The target was guanine nucleotide-binding protein alpha-13 subunit (gpa-13) from Caenorhabditis briggsae: GCNSSSLNKLQVPEVRASRSNTPASQKSSDQSYSHIRLLLLGSAESGKTTVLEQVRLLYKQHFTESEYFHRRAFIYHNIFKCIKSLCRAMKMSDIGFADPINMGRSQSIIADEENHYGIFSKELAEKIKCIWADKSMQSLYARRSQFNLNDSAAYFLNNLDKINTLDYKPSDRDLIMAYVPTCGVQNVIFTASNQSFQLFDIGGQKIDRRKWATQYEGIDAIFFCLAISEYDQKMNEDMVTNRLDDALKLLETISEEPMFATTPIYLFLNEIDVFCEKLDVIPLSNYRKDFPGGDQDDALDFMENLAVAALGKRDKSLYRVYRCIAIDTQMMAELLSTVFKDIMKRKR

The starting binder was a nanobody of 127 residues: EVQLVESGGGVVQPGGSLRLSCAASVHDFKTYAMYWYRQAAGIERELIAAIRLHGLTNYVDSVKGRFTISRDNSENTMYLQMNSLRAEDTGLYYCARSPSGTTKTAWQLSPSEYQKWGQGTLVTVSS

Predicted starting complex, target first:
């Protein structure tokens, strides 16, 4: 579920995410006629929120001091959740810590049920550092693609001393690497190539598919994020359903939705770096019996074909497929520029 | 900012060899396919060799067996070893990086789709 915070407590009607049909105001559907309206979809942890943050960063959406402060809180929370996940993974392995003292530290971290949205005490910071530096932990982390671990873990853990200070202010990259869950409906209005856009991001944990089709009229394009690295992962909600299968089914549902019959879908096949790395240790054929075999390039082609197959009979003019690493700002700057230009061409 | 810089061109006699290099100032070079194009005077650039992320290579028939494309991901560099050079190999040689996010093969791309081109290096094959 969504973590409650002042940034994540927006409770807007899904129909009202983009405008209002209030009885107290005149009928003014033209208030948003200059915006190209984009709907950002994908399962939780697909990278869709990272795409939103890249749009904010790249298209000059200013962060207030309050927003920086709240993002800092999630950075501490992310660090703690990451080290806790690693500790749990060590407990599940046959390999113990290289330094036996770290076993006690690890048990303390696993037992700690606090969310840790603020600076760590010296005692806690020392535990985290010692566990992270342990040679057995580093060996486990090298295999991190086998675990449902946040890709930013090493990024933050390697810089803990700088981050764990009272005057720490997150950099732009820190903001991209930090996971901040989306609750409710978020949107951003921005300008690209002299055209105004509005991008809607829906908190994904409780998407009610019965309601969303009637609540998001006037969508000019859909951005769909698909984390291809999750072919070996199960849904947290039931620990049975394959995450990739669930995401592909969602894509199929969106592609077949009559409301979106003429709406172009821009597919972002995300986490290609993690995917290729994972293939070295977790063969794709163990999870996809229809994969004919081959190297990482063949596997990437297969995943693209799988996603296109989920689009069903959708006309080729009504979708585009891209490979991406959502946390790579340079790649995303170029990719999003291409995407927005393509969208603009469709409109005239 | 991404920059691509070709080098290694020069004047060589028929049957000779040259090795071209393309230095890329790209953050994550290994995630891009890389291509060599050549342009003879008055002709559009033509794709001659491609190398994918994992090292799969493809060549046009006119250079197959004579040219070898390779990459060194640790040095952010792509190479073209050109052997048994012919007069018709004369031209300006360009490297190109695949467009960000593309799922098209090199043969499906047109030159206008590239966001980043090198400046080119001249190869002259003459007696």
């Amino acid at each position: 579920g969504c973590n409650s915070s002042s940034l994540n407590k927006l409770q807007v009607p899904e129909v009202r995410a983009s405008r209002s049909n209030t009885p107290a105001s005149q009928k003014s559907s033209d208030q948003s006629y200059s915006h190209i309206r984009l709907l950002l979809l994908g399962s939780a942890e697909s990278g869709k929120t990272t795409v939103l943050e890249q749009v904010r960063l790249l298209y000059k959406q200013h962060f207030t001091e309050s927003e920086y402060f709240h993002r800092r809180a999630f950075i501490y929370h992310n660090i703690f959740k990451c080290i806790k996940s690693l500790c749990r993974a060590m407990k599940m392995s046959d390999i113990g810590f290289a330094d036996p003292i770290n076993m006690g530290r690890s048990q303390s971290i696993i037992a700690d049920e606090e969310n840790h949205y603020g600076i760590f005490s010296k005692e806690l910071a020392e535990k985290i550092k010692c566990i992270w530096a342990d040679k057995s932990m580093q060996s486990l982390y090298a295999r991190r693609s086998q675990f449902n671990l946040n890709d930013s873990a090493a990024y933050f853990l390697n810089n803990l001393d700088k981050i764990n200070t009272l005057d720490y202010k997150p950099s732009d990259r820190d903001l991209i690497m930090a996971y901040v869950p989306t609750c409710g409906v978020q949107n951003v209005i921005f300008t690209a190539s002299n055209q105004s856009f509005q991008l809607f991001d829906i908190g994904g944990q409780k998407i009610d598919r019965r309601k969303w089709a009637t609540q998001y009229e006037g969508i000019d394009a859909i951005f769909f994020c698909l984390a291809i690295s999750e072919y070996d992962q199960k849904m947290n909600e039931d620990m049975v359903t394959n995450r990739l299968d669930d995401a592909l089914k969602l894509l199929e549902t969106i592609s077949e939705e009559p409301m979106f019959a003429t709406t172009p879908i821009y597919l972002f096949l995300n986490e290609i770096d993690v995917f290729c790395e994972k293939l070295d240790v977790i063969p794709l054929s163990n999870y996809r019996k229809d994969f004919p075999g081959g190297d990482q390039d063949d596997a990437l082609d297969f995943m693209e074909n799988l996603a296109v197959a989920a689009l069903g009979k959708r006309d080729k003019s009504l979708y585009r497929v891209y490979r991406c690493i959502a946390i790579d700002t340079q790649m995303m700057a170029e990719l999003l520029s291409t995407v927005f230009k393509d969208i603009m061409k469709r409109k005239r | 900012e991404v920059q691509l810089v070709e080098s290694g061109g020069g004047v060589v006699q028929p049957g000779g060899s040259l090795r071209l290099s393309c230095a890329a100032s790209v953050h994550d070079f290994k995630t891009y396919a890389m291509y060599w194009y050549r342009q003879a005077a008055g002709i559009e650039r033509e794709l001659i060799a491609a190398i994918r992320l994992h090292g799969l290579t493809n060549y046009v028939d006119s250079v197959k067996g004579r040219f070898t494309i390779s990459r060194d991901n640790s040095e952010n560099t792509m190479y073209l070893q050109m052997n048994s050079l012919r007069a018709e190999d004369t031209g300006l040689y360009y490297c190109a990086r695949s467009p960000s996010g593309t799922t098209k093969t090199a043969w499906q791309l047109s030159p206008s789709e590239y966001q980043k081109w090198g400046q080119g290096t001249l190869v002259t094959v003459s007696s």

The site was a largely acidic surface, where helices bearing Asp297, Asp301, Glu304 and Glu334 lay near a strand running from Val321 to Arg323 and a loop containing Ile325 and Asp328. In the starting complex, the nanobody's CDR1 loop lay against target Ile325, CDR2 met the region around Asp297, and CDR3 reached both the strand and Glu334. Residues are numbered sequentially along each chain, without an antibody numbering scheme.

Each trial altered the incumbent, the best design up to that point, and was compared with it. All structures and binding effects were model predictions, and experiments might show otherwise.

Trial 1 changed Tyr32 to Trp in CDR1, and predicted binding was greatly reduced. The tyrosine had only grazed target Met331 and Glu334, yet the variant could not be placed reliably on the target. The larger indole may have been hard to accommodate beside that helix.

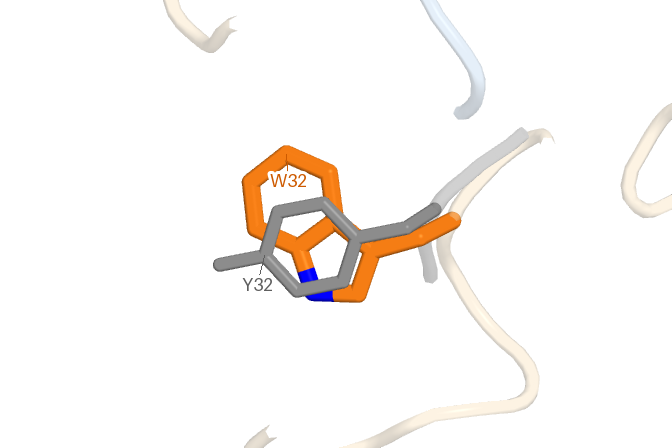
Tyr32 to Trp is shown with the old binder overlaid on the new pose, the old side chain gray and the new one orange, and no target residue (blue in other close-ups) near enough to draw. In every panel, a dashed line is a polar contact in that particular model; only those that persist from model to model count as bonds in the text.

In trial 2, His27 to Leu in CDR1 was predicted to impair binding severely. The histidine had lain at the margin of the site, just within reach of target Asp328 and Gln330. With a branched aliphatic group in place of its flat ring, no dependable complex emerged. Such faint contacts did not explain so large a loss.

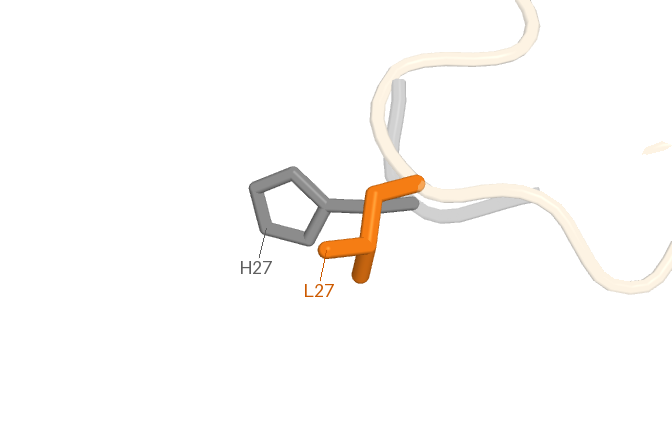
His27 to Leu is shown with the old binder overlaid on the new pose and no target residue close enough to draw.

Changing Gln115 to Leu in CDR3, in trial 3, sharply reduced predicted binding. The glutamine had rested against target Glu334, whereas the variant had no well-defined binding position. A polar amide is a reasonable neighbor for a carboxylate, and leucine may have shielded that charge from water while offering nothing in return.

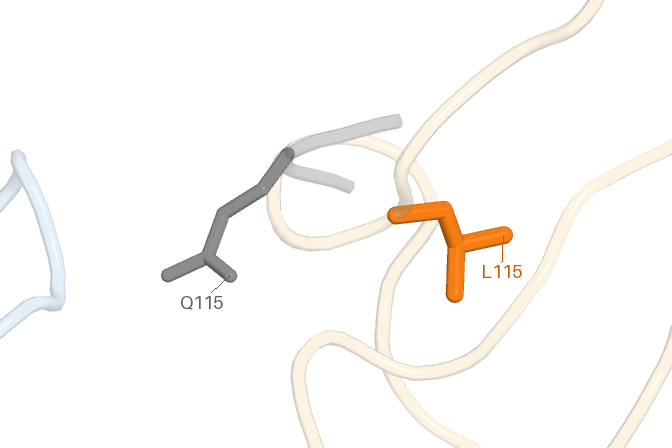
Gln115 to Leu is shown with the old binder superimposed on the new pose and no target residue within drawing range.

Trial 4 changed Arg97 to Lys in CDR3 and left predicted binding essentially unchanged. Lysine preserved the salt bridge to target Glu334, suggesting that positive charge mattered more here than the shape of the group carrying it. Elsewhere, gains such as a salt bridge from binder Lys30 to target Glu277 came with losses, including the contact of binder Thr31 with target Ile325. Arg97 was retained.

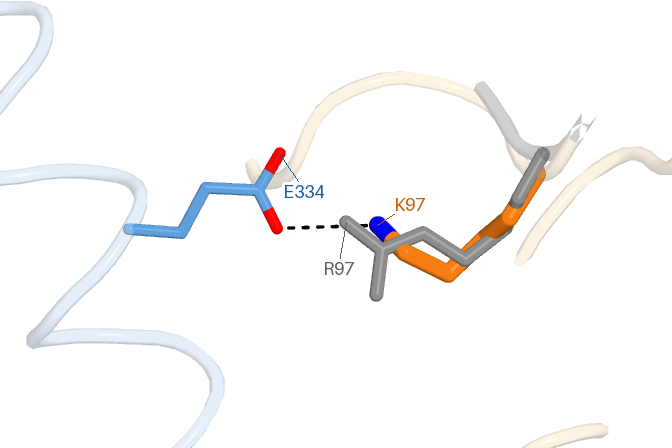
Arg97 to Lys is shown beside target Glu334.

Predicted binding fell steeply in trial 5, which changed Thr103 to Leu in CDR3. The threonine had fitted against target Glu304, Val321, Tyr322 and Arg323, making hydrogen bonds to Glu304 and the backbone of Val321. Leucine is bulkier and has no hydroxyl, so it probably could reproduce neither the fit nor the bonds. The variant's placement was uncertain.

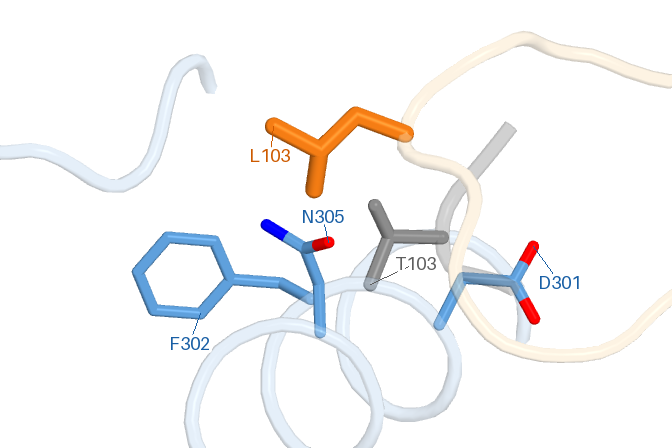
Thr103 to Leu is shown with target Asp301, Phe302 and Asn305, the old binder overlaid on the new pose.

In trial 6, His27 to Phe in CDR1 was predicted to improve binding, and the variant became the incumbent. Histidine had brushed target Asp328 and Gln330, while phenylalanine brushed only Gln330, so no new contact accounted for the gain. Taken with the leucine result, this suggested that the position favored an aromatic ring and that hydrophobicity alone was insufficient.

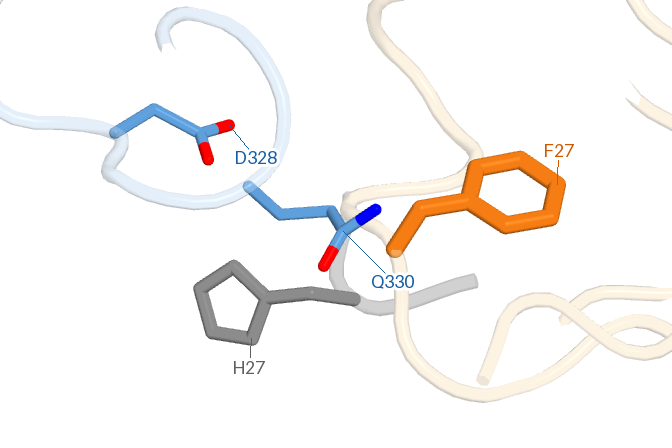
His27 to Phe is shown with target Asp328 and Gln330.

Trial 7 changed Thr31 to Leu in CDR1, with no appreciable effect on predicted binding. Leucine kept the contact with target Ile325 and extended to Asp273. Among other shifts, binder Leu56 settled against target Asp297, but binder Thr103 lost its hydrogen bond to Glu304 and its contact with Arg323. Gains and losses may have cancelled, and the change was not kept.

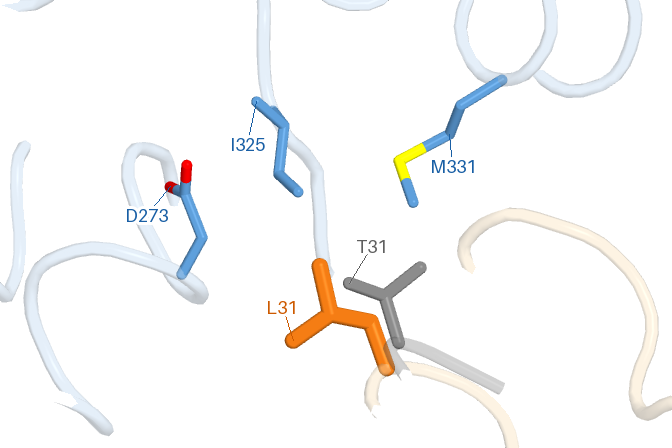
Thr31 to Leu is shown among target Asp273, Ile325 and Met331.

With Gln115 to Lys in CDR3, in trial 8, predicted binding was greatly reduced. A positive charge might have seemed a good match for target Glu334, against which the glutamine had lain, but no reliable bound arrangement was found. Binder Arg97 already paired with that glutamate, and another cation nearby may have been unfavorable.

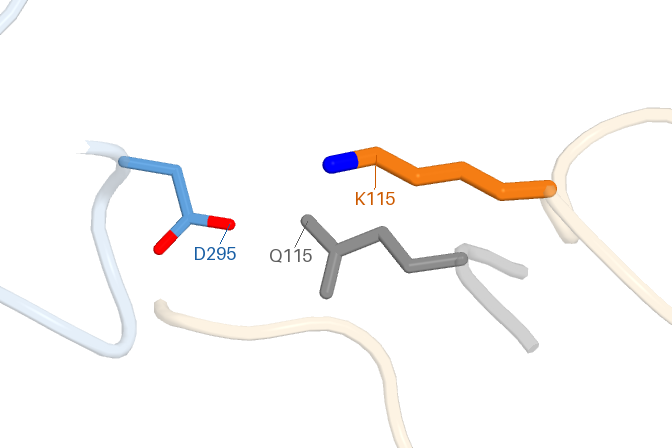
Gln115 to Lys is shown with target Asp295, the old binder superimposed on the new pose.

Trial 9, Lys30 to Gln in CDR1, was predicted to impair binding heavily. The lysine had made no persistent contact with the target, and the variant could not be positioned with confidence, so contacts offered no explanation. One possibility was that the charge had contributed a longer-range attraction to the acidic site.

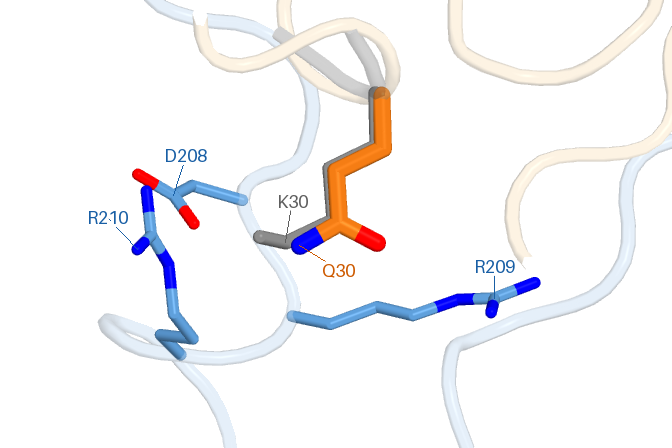
Lys30 to Gln is shown with target Asp208, Arg209 and Arg210, the old binder overlaid on the new pose.

In trial 10, Thr31 to Lys in CDR1 reduced predicted binding. Like threonine, lysine lay against target Ile325, and it added a contact with Met331 and a salt bridge to Asp328. Elsewhere, binder His54 gained packing against target Asp297, while binder Gln115 drew away from Glu334. The salt bridge may not have repaid that loss and the cost of confining a flexible, charged chain beside nonpolar residues.

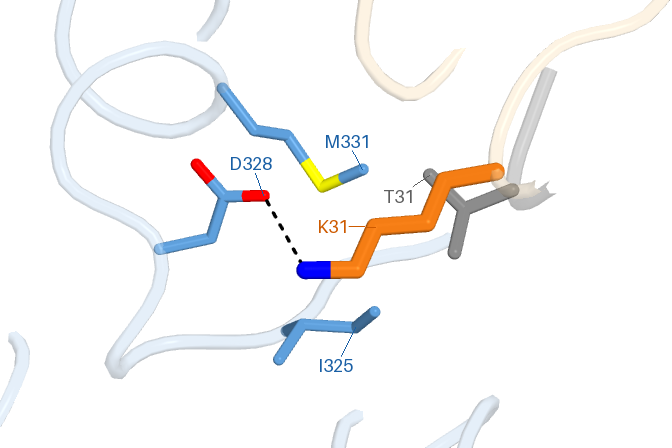
Thr31 to Lys is shown with target Ile325, Asp328 and Met331.

Trial 11 changed Thr31 to Val, and predicted binding was improved. Both residues sat against target Ile325. Valine has nearly the shape of threonine, with a methyl group in place of the hydroxyl, so it probably matched the nonpolar isoleucine better without disturbing its neighbors. Val31 joined Phe27 in the incumbent.

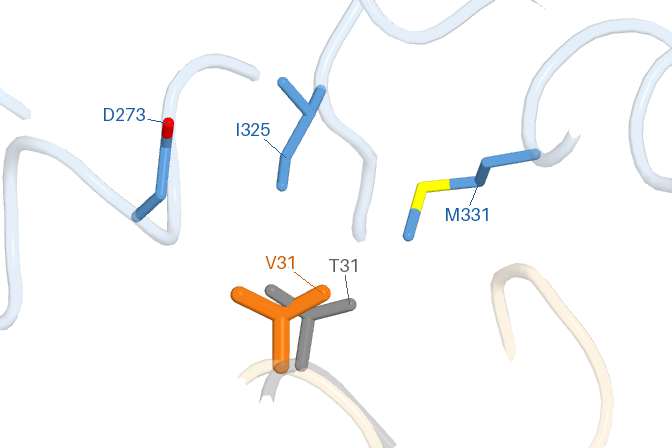
Thr31 to Val is shown with target Asp273, Ile325 and Met331.

Trial 12 combined Arg97 to Tyr with Thr103 to Tyr, both in CDR3, and the pair was predicted to impair binding severely. The first change removed the charge that had paired with target Glu334. The second put a large ring where threonine had nestled against the target strand and hydrogen-bonded to Glu304. No trustworthy complex resulted, and either change or both could have been responsible.

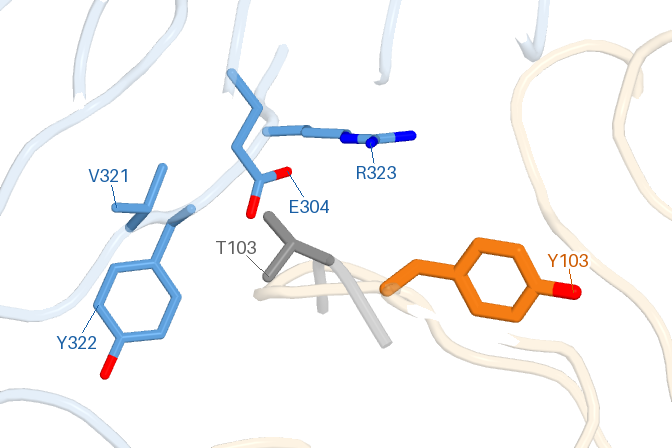
Thr103 to Tyr is shown with target Glu304, Val321, Tyr322 and Arg323.

In trial 13, Val31 to Arg in CDR1 and Leu56 to Ser in CDR2 together left predicted binding about the same. Arginine maintained the contact with target Ile325 and formed salt bridges to Asp273 and Asp328, while serine, like leucine, only skimmed Asp295 and Asp297. Binder Arg52 and His54 gained hydrogen bonds, but binder Val2 lost its contact with target Gln330. A positive charge at position 31 was thus tolerated in this combination, although the added polar contacts brought no net advantage. Neither change was carried forward.

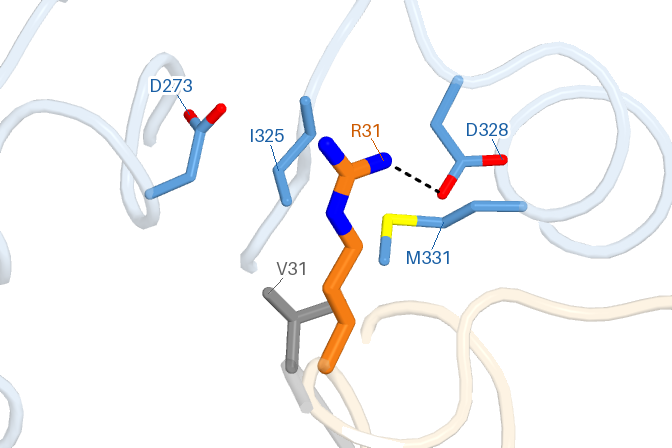
Val31 to Arg is shown among target Asp273, Ile325, Asp328 and Met331.

Predicted binding was reduced in trial 14, which paired Leu56 to Ser in CDR2 with Gln115 to Lys in CDR3. This time the serine hydrogen-bonded to target Asp295 and Asp297, which leucine had scarcely reached. Lys115, however, gave up the glutamine's contact with target Glu334 and lay near target Lys341, a like charge. Given its effect alone in trial 8, the lysine was the likelier cause, and the incumbent stood.

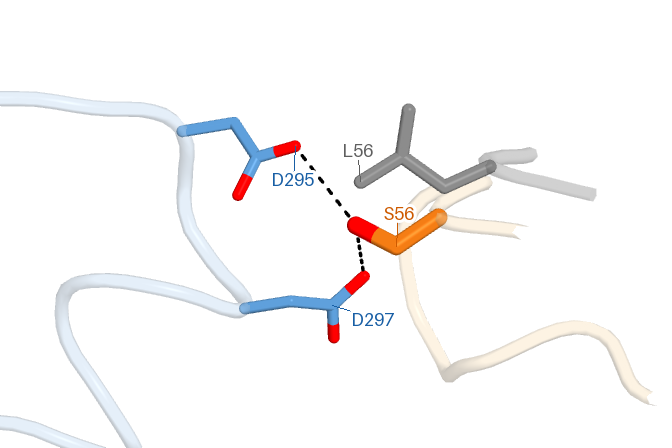
Leu56 to Ser is shown beside target Asp295 and Asp297.

Trial 15 combined Val26 to Gly in CDR1 with Leu56 to Thr in CDR2 and was predicted to improve binding. Glycine, like valine, made only glancing contact with target Gln330. Threonine replaced the leucine's marginal contacts with a hydrogen bond to target Asp297, and further hydrogen bonds appeared from binder Arg52 to the backbone of Asp297 and from binder His54 to target Gln296. A hydroxyl plausibly suited this acidic patch, while glycine may have relaxed CDR1, but neither change was tested alone. Both were kept.

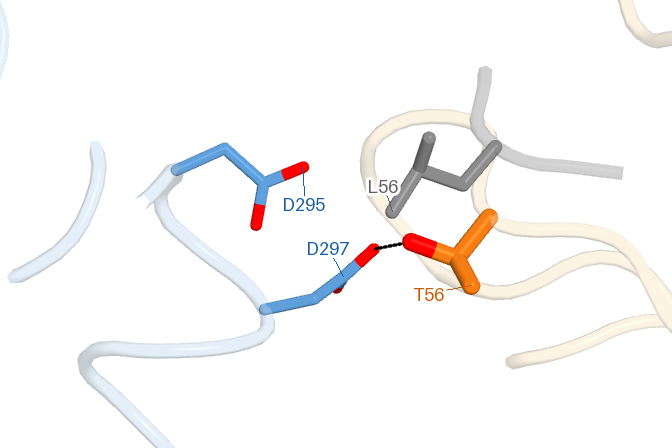
Leu56 to Thr is shown beside target Asp295 and Asp297.

The best design overall carried Val26 to Gly, His27 to Phe, Thr31 to Val and Leu56 to Thr. Its interface was modelled with confidence, and its predicted binding was greatly improved over the start.

Its sequence was: EVQLVESGGGVVQPGGSLRLSCAASGFDFKVYAMYWYRQAAGIERELIAAIRLHGTTNYVDSVKGRFTISRDNSENTMYLQMNSLRAEDTGLYYCARSPSGTTKTAWQLSPSEYQKWGQGTLVTVSS

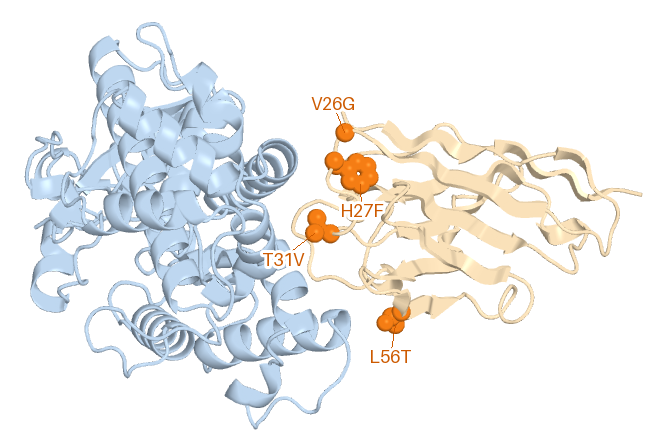
The whole final complex is shown with the target pale blue, the binder pale orange and the side chains that differ from the start as orange spheres.

Overall, the predictions favored a binder that met this target's acidic residues with well-placed charges and hydrogen bonds. In CDR3, that meant a cation at position 97, either Arg or Lys, for target Glu334, accompanied by neutral, polar Ser100 and Gln115. Binder Gly101 paired backbone to backbone with target Arg323, and the small, hydroxyl-bearing Thr103 fitted against the same strand. In CDR2, Arg52 formed a salt bridge with target Asp301, while His54, Thr56 and the backbone of Leu53 bonded around Asp297, although only position 56 of that loop was varied.

In CDR1, the predictions favored an aromatic Phe at 27, Lys at 30, a compact nonpolar Val at 31 against target Ile325, and Tyr at 32 against target Met331, with Gly26 supported only in combination with Thr56. They disfavored greater bulk at 32 or 103, Leu at 27, loss of the charge at 30, Lys at 31, and either Leu or Lys at 115. Acidic as the site was, the variants that added positive charge never improved predicted binding, even when they formed new salt bridges.